# Mutating a nanobody against a Dysgonomonas PepSY domain-containing protein

Target, a PepSY domain-containing protein from Dysgonomonas (possibly a single domain of it): MNKLHISFISMLMTLLLFSCKELTTEGLRQHIKEEITTEVAQINGVKVIDFQMVHEQGNYYNGTLTTKENGEVFVYDVIVTYDGSNYKWEIITE

Starting nanobody, numbered sequentially along the chain: QVQLQESGGGLVQAGGSLRLSCAASGSISSFKGVGWYRQAPGKQREFVAISTRFGTFYAGSVKGRFTISRDNAKNTVYLQMNSLEPEDTAVYYCNVQKGRSEYWGQGTQVTVSA

Predicted starting complex, target first:
């Protein structure tokens, strides 16, 4: 047995504990904004201006996304769910 | 559908002020966004300002000089334009977003003389 193996196992258990943290509403908002911004950055002429959300009830949140798309500003509803471990978001375009 | 009627445009000297109005059919409190755009001759239409439930947003060229506001009782959106410059000369259009639909007015001319 080598020291590196034992040390590596200890670090992995510590990392697993940290990765199970529950997000606050503001933390969740920041994570989703970053993901949307990354997705949107792949679309020519589209930029995120603002993303806001409010907790409604239980696992449900209402999001509002403001974009600039080829010189025009659009406002979208975003449906967000978060159960303390997993979150999903969907921009409502239809 | 939503009908929009702009008013308040005209001729003004540089440094002057104007207030544009946009009367909407229907309740503006239900709109996702209400805003203003402008188009100068030979240029693309450009964003000026928008009001949403979370705040207001302005083009950099007008920030600090223009103020968008609402009167929900009158179903009217306003654009207060202060410290006007010749570069603000354009046709100004009201724009609203209701649901997934977008509506435009016919525009009102603003002309700023040196």
């Amino acid at each position: 047995m080598n020291k590196l193996h034992i040390s590596f196992i200890s670090m992995l258990m510590t990392l697993l504990l940290f990765s199970c943290k529950e997000l606050t509403t503001e933390g969740l908002r920041q994570h989703i904004k970053e993901e949307i911004t990354t997705e949107v950055a792949q679309i020519n002429g589209v930029k995120v201006i603002d993303f806001q959300m409010v907790h409604e009830q239980g696992n449900y949140y209402n999001g509002t996304l403001t974009t600039k798309e080829n010189g025009e500003v659009f406002v979208y509803d975003v449906i967000v769910t978060y159960d303390g471990s997993n979150y999903k978001w969907e921009i409502i375009t239809e | 559908q939503v009908q929009l009627q702009e008013s308040g445009g005209g001729l003004v000297q540089a440094g002057g002020s104007l207030r544009l109005s946009c009367a909407a059919s229907g309740s503006i409190s239900s709109f996702k966004g209400v805003g203003w755009y402008r188009q100068a001759p030979g240029k693309q239409r450009e964003f000026v300002a928008i009001s949403t439930r979370f705040g207001t947003f302005y083009a950099g060229s007008v920030k600090g000089r223009f103020t968008i506001s609402r009167d929900n009782a009158k179903n009217t959106v306003y654009l207060q334009m202060n410290s006007l410059e010749p570069e603000d000369t354009a046709v100004y259009y009201c724009n609203v977003q209701k649901g997934r639909s977008e509506y435009w007015g016919q525009g009102t001319q603003v002309t700023v003389s040196a």

Binding was never measured; all structures and outcomes here are computed predictions.

## Mutant 1: F57L+R100N

Annotation for F57L+R100N: predicted to be roughly affinity-neutral. In the binder's CDR2, F57 had rested against target I49 and D50, whereas leucine touched I49 and T66. In CDR3, N100 reproduced the arginine's packing and backbone hydrogen bond with target E94. Both replacements apparently did much the same job as the originals, and the starting design remained the current lead.

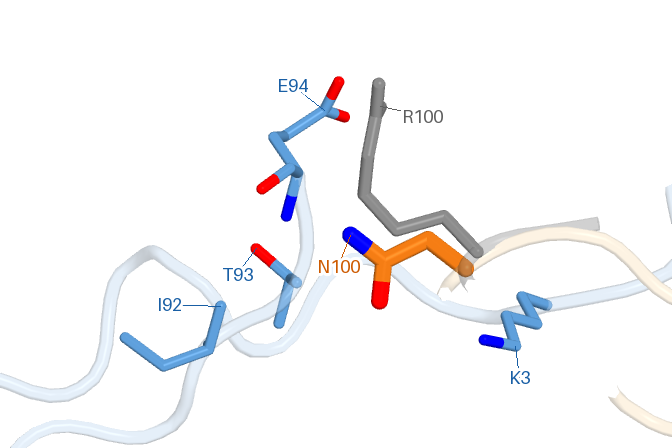
R100N, with the old side chain in gray, the new one in orange, and target K3, I92, T93 and E94 in blue. These views use one predicted model apiece and draw its polar contacts as dashes; the discussion ignores those that don't recur across predictions.

## Mutant 2: Q97F+R100T

Binding-wise, the Q97F+R100T mutant was predicted to be severely impaired. Binder Q97, in CDR3, had hydrogen-bonded to the backbone of target V73 and V75 while lying against F74. A phenylalanine side chain cannot make such bonds, a plausible cause of the loss. However, the mutant could not be placed reliably on the target, and this pair did not separate the two mutations.

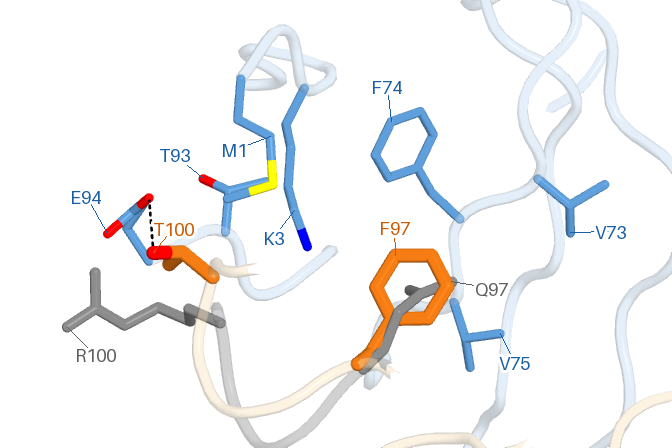
Q97F+R100T, with target V73, F74, V75, T93 and E94.

## Mutant 3: K32G+Q97V

By prediction, K32G+Q97V left the nanobody binding far less tightly. Binder K32, in CDR1, had touched target V75 and formed a salt bridge with D77. Glycine removed that charge, while valine removed the hydrogen-bonding amide of binder Q97. Either loss could have mattered, but no dependable complex emerged to show which.

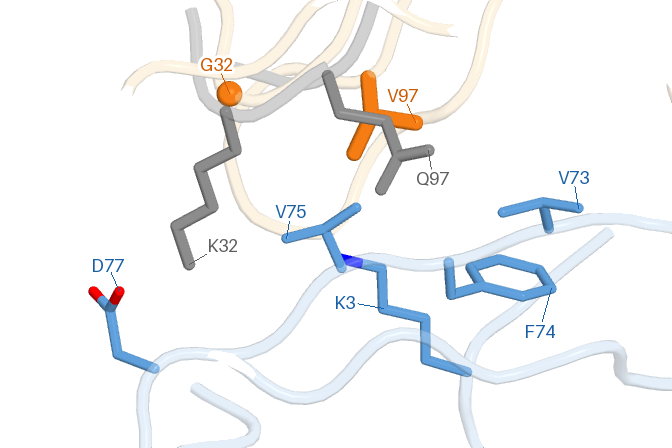
K32G+Q97V, with target V73, F74, V75 and D77.

## Mutant 4: R100T

Logged R100T. Predicted affinity for the target: improved. Threonine stayed against target E94 but gave up the arginine's hydrogen bond to its backbone, so the contacts did not explain the gain. Although it lay beside a glutamate, the arginine had formed no salt bridge that could be lost. R100T was carried forward into the current lead.

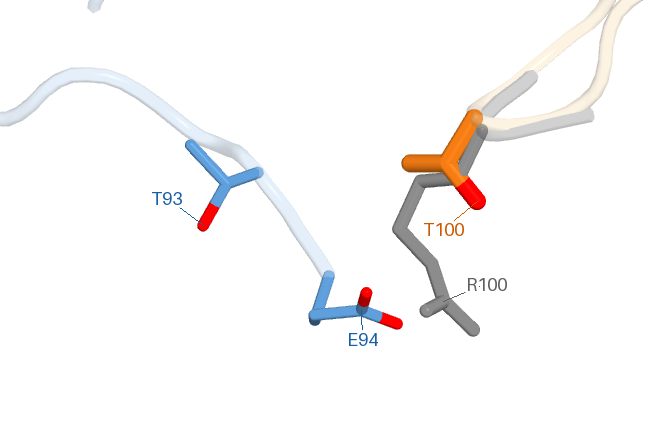
R100T beside target T93 and E94.

## Mutant 5: G33L+F57K

Consider G33L+F57K. Relative to the current lead, computed affinity was sharply lowered. Binder G33, in CDR1, had only grazed target V75, and binder F57 had covered target I49, D50 and T66. The new binding geometry was uncertain. Leucine may have crowded a space suited to glycine, or lysine may have been a poor substitute for the ring's nonpolar surface.

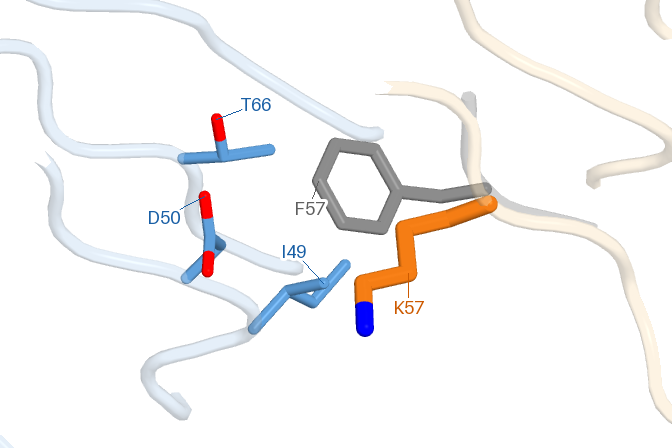
F57K overlaid on the earlier design's pose, near target I49, D50 and T66.

## Mutant 6: F57Y

For F57Y, the predicted outcome was essentially no change in affinity. Tyrosine kept the ring against target I49 and D50 and added a hydrogen bond to D50, while the T66 contact disappeared. A new hydrogen bond often brings little, because both partners must give up bonds to water. The current lead kept F57.

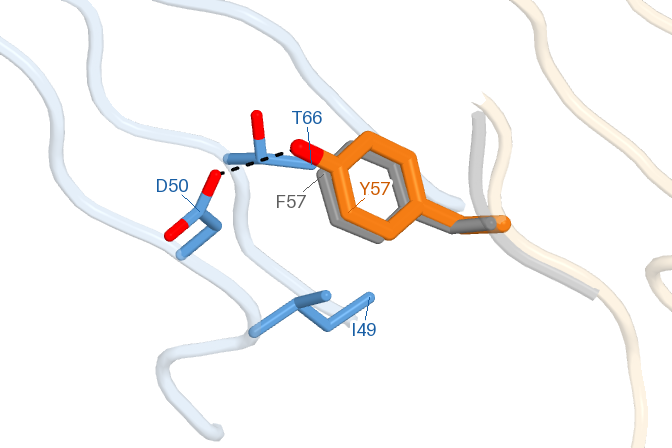
F57Y with target I49, D50 and T66.

## Mutant 7: T52N

Annotation for T52N: predicted to be strongly affinity-reducing. Binder T52, in CDR2, had made only glancing contact with target T66 and V75. Asparagine replaced a small branched side chain with a longer, more polar one, which may have lacked suitable partners in this version of the loop. No trustworthy structure was available to check that idea.

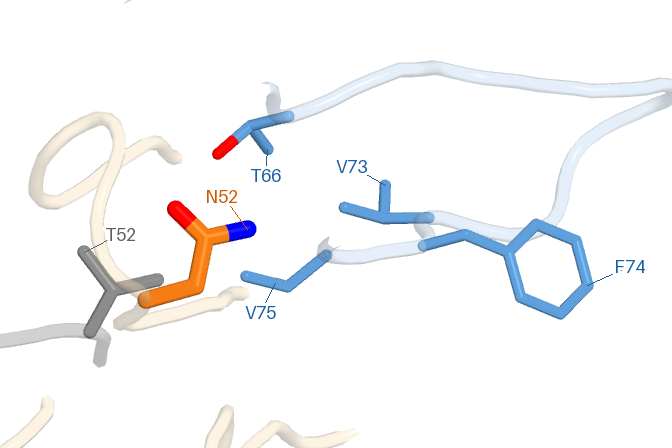
T52N overlaid on the earlier design's pose, near target T66, V73, F74 and V75.

## Mutant 8: F57G+T100D

Binding-wise, F57G+T100D was modelled as greatly impaired. Glycine deleted the ring that had met target I49, D50 and T66, and aspartate introduced a negative charge where threonine had touched target E94. Lost packing and charge repulsion were both reasonable suspects, although the binder's position remained unresolved.

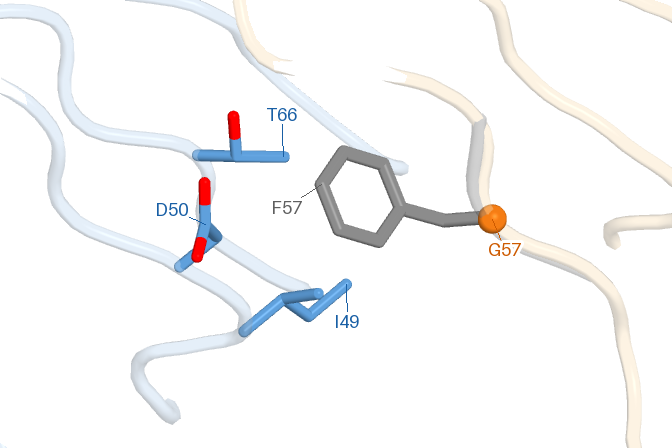
F57G overlaid on the earlier design's pose, near target I49, D50 and T66.

## Mutant 9: F57I

F57I was expected to leave the nanobody binding about as tightly as before. Isoleucine retained the contact with target I49 and let go of D50 and T66. Together with the leucine and tyrosine mutants, this suggested that covering I49 was the position's main job and needed no aromatic ring. The current lead was unchanged.

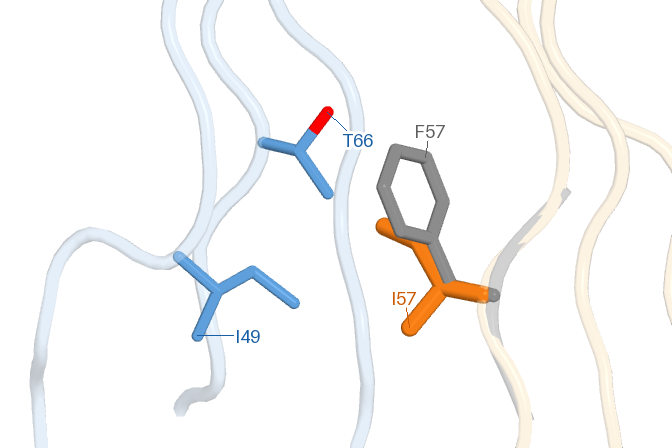
F57I with target I49 and T66, the old binder superimposed on the new pose.

## Mutant 10: T52M

Logged T52M. Predicted affinity for the target: much worsened. Where threonine had just brushed target T66 and V75, methionine gave no convincing arrangement of the complex. A polar and a nonpolar replacement had now both fared badly, so threonine's compact shape may have suited the loop as it then stood.

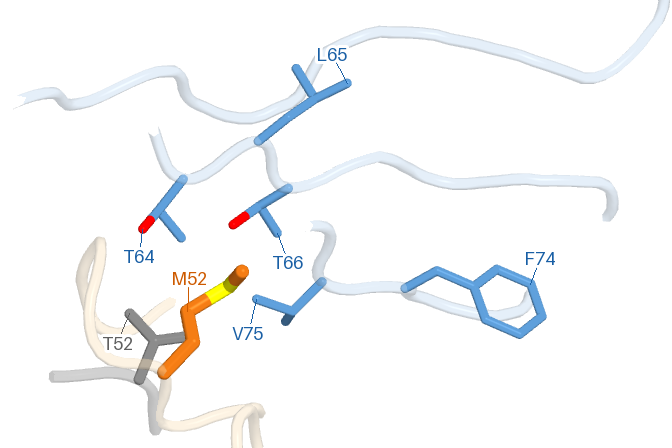
T52M overlaid on the earlier design's pose, near target T64, T66, F74 and V75.

## Mutant 11: Q97Y

Consider Q97Y. Against the current lead, predicted affinity was greatly lowered. The tyrosine's contacts could not be assigned with confidence, but this single mutation isolated binder position 97. Glutamine's amide can both donate and accept hydrogen bonds, which probably matched the backbone of target V73 and V75 better than a bulky ring could.

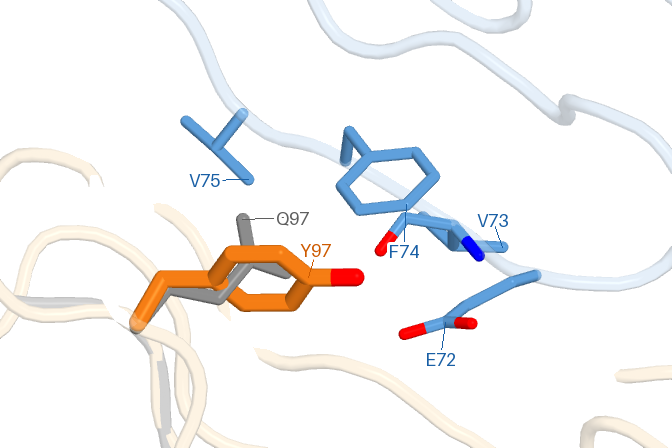
Q97Y overlaid on the earlier design's pose, along target E72, V73, F74 and V75.

## Mutant 12: T52N+G55N

For T52N+G55N, the predicted outcome was a gain of affinity. In place of threonine's faint contacts, binder N52 hydrogen-bonded to target D50 and T66 and packed against V75. Also in CDR2, G55 had made no stable contact, whereas N55 hydrogen-bonded to target D50. Amides are good donors to a carboxylate or hydroxyl.

Since T52N alone had been strongly unfavorable, N55 may have helped hold N52 in a useful position. G55N was never tried alone, so its separate contribution stayed unknown. Both mutations joined R100T in the current lead.

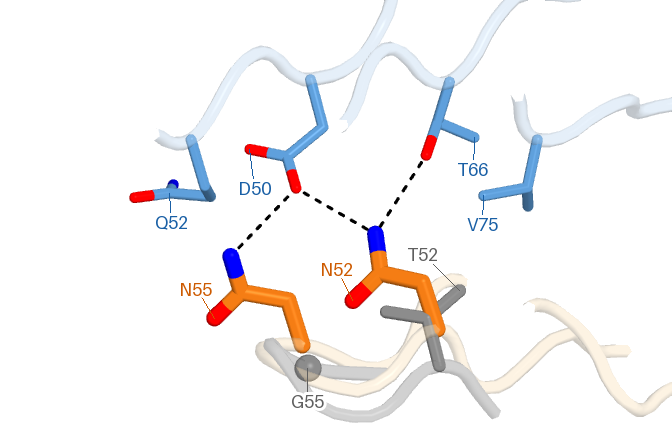
T52N+G55N with target D50, Q52, T66 and V75.

## Mutant 13: Q97Y

Binding-wise, Q97Y on this new background was predicted to be severely impaired. Tyrosine lay against target F74 and V75 and kept the hydrogen bond to the V73 backbone, but lost glutamine's bond to V75. Binder K32 also gained packing against target D77. The extra surface contact apparently could not replace glutamine's fit to the strand.

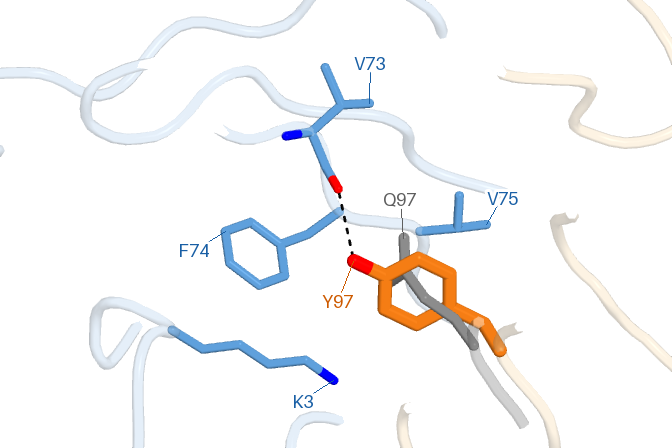
Q97Y with target K3, V73, F74 and V75.

## Mutant 14: K32F+F54T

By prediction, K32F+F54T left the nanobody binding much less tightly. Phenylalanine could not preserve the lysine's salt bridge to target D77. In CDR2, threonine offered far less surface than F54, which had spanned target Q52, V54 and T64. The complex was too uncertain to interpret, and neither mutation could be blamed individually.

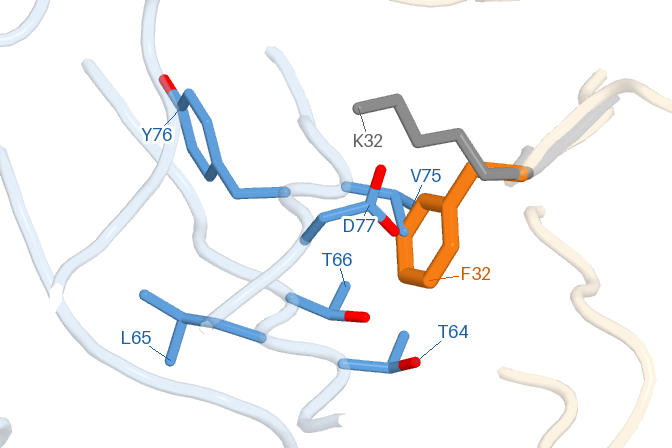
K32F overlaid on the earlier design's pose, near target T64, T66, V75 and D77.

## Mutant 15: F57I+T100N

Logged F57I+T100N. Computed affinity for the target: worsened. Binder I57 kept the ring's contacts with target I49 and D50 and added T66. Binder T100 had leaned on target T93 and E94; asparagine hydrogen-bonded to the backbone of both but packed only against E94. These contacts offered no clear reason for the decline.

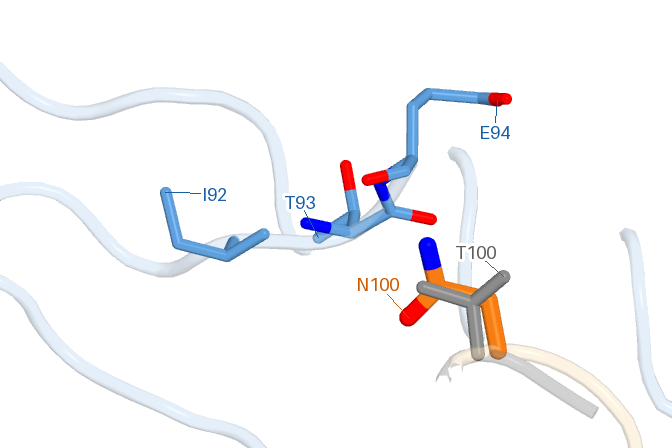
T100N with target I92, T93 and E94.

## Mutant 16: N55Q+T100R

Consider N55Q+T100R. Relative to the current lead, modelled affinity was steeply lowered. Glutamine, one methylene longer than asparagine, lost the hydrogen bond to target D50 and merely skimmed D50 and Q52. Binder N52 lost its own bond to D50 too, suggesting that the asparagines had worked together. Restoring R100 undid an earlier favorable mutation and kept packing with target E94 but not T93, so both changes may have contributed.

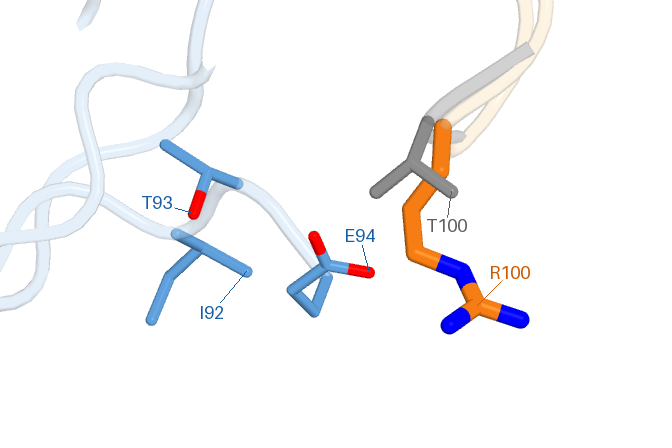
T100R with target I92, T93 and E94.

## Mutant 17: G33S+F57Y

For G33S+F57Y, the predicted outcome was a large loss of affinity. Serine made fuller contact with target V75 than glycine had, and tyrosine added contact with target T66 and a hydrogen bond to D50. Elsewhere, however, binder N52 lost its bond to D50, and binder Q97 lost its bond to the target V73 backbone. Serine may have nudged its neighbors, or tyrosine may have competed for D50.

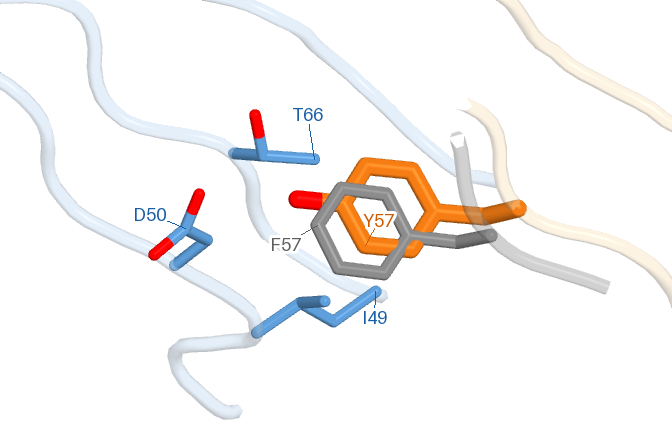
F57Y beside target I49, D50 and T66.

## Mutant 18: K32V+Q97W

Annotation for K32V+Q97W: predicted to be strongly affinity-reducing. Valine removed the charge that had paired with target D77, and tryptophan put a large ring system where glutamine had bonded to the target backbone. The result echoed earlier losses involving these positions, though no reliable placement showed what the new residues did.

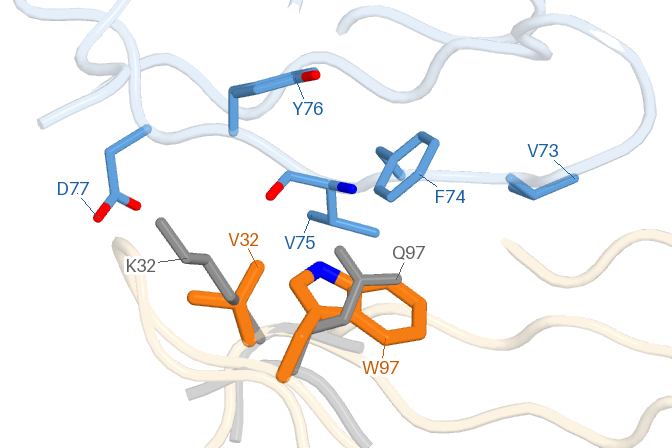
K32V+Q97W overlaid on the earlier design's pose, along target V73 through D77.

## The final design and what the target favors

The best design was mutant 12, carrying T52N+G55N+R100T. It was predicted to bind far better than the starting nanobody, with moderate confidence in the modelled interface.

Final sequence: QVQLQESGGGLVQAGGSLRLSCAASGSISSFKGVGWYRQAPGKQREFVAISNRFNTFYAGSVKGRFTISRDNAKNTVYLQMNSLEPEDTAVYYCNVQKGTSEYWGQGTQVTVSA

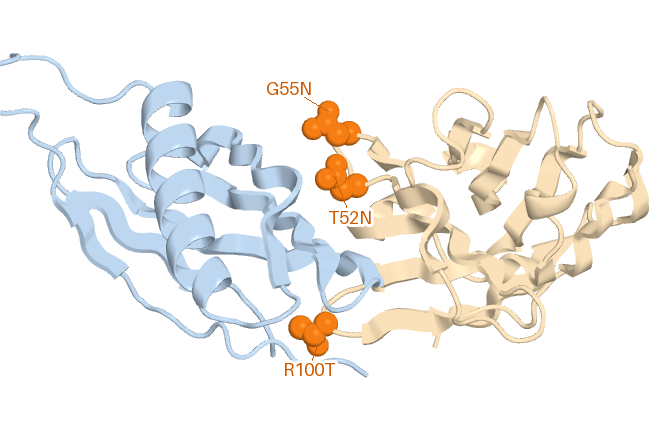
The whole final complex, with the target in pale blue, the binder in pale orange and the side chains that differ from the start as orange spheres.

The predictions favor a binder that grips the target strand from E72 to D77. That means glutamine at binder position 97 for the backbone of V73 and V75, and probably lysine at 32 for D77, although K32 was only mutated in pairs. The framework also met this strand but went untested: binder Y37 touched E72 and bonded to the V73 backbone, R45 paired with E72, and F47 and I50 covered V73.

Around target D50 and T66, the predictions favor asparagines together at binder positions 52 and 55. Binder F54 supplied a broad surface for target Q52, V54 and T64, though its importance was not isolated. Position 57 appears to need a sizeable hydrophobic group against target I49, and no replacement beat phenylalanine. At position 100, compact threonine was preferred beside target T93 and E94.

The predictions argue against aromatic residues at 97, and against asparagine or methionine at 52 while 55 is glycine. Paired mutations also suggest caution about enlarging G33, lengthening N55, or putting glycine or lysine at 57. Above all, they disfavor adding contacts at the expense of the existing hydrogen bonds to target D50, V73 and V75.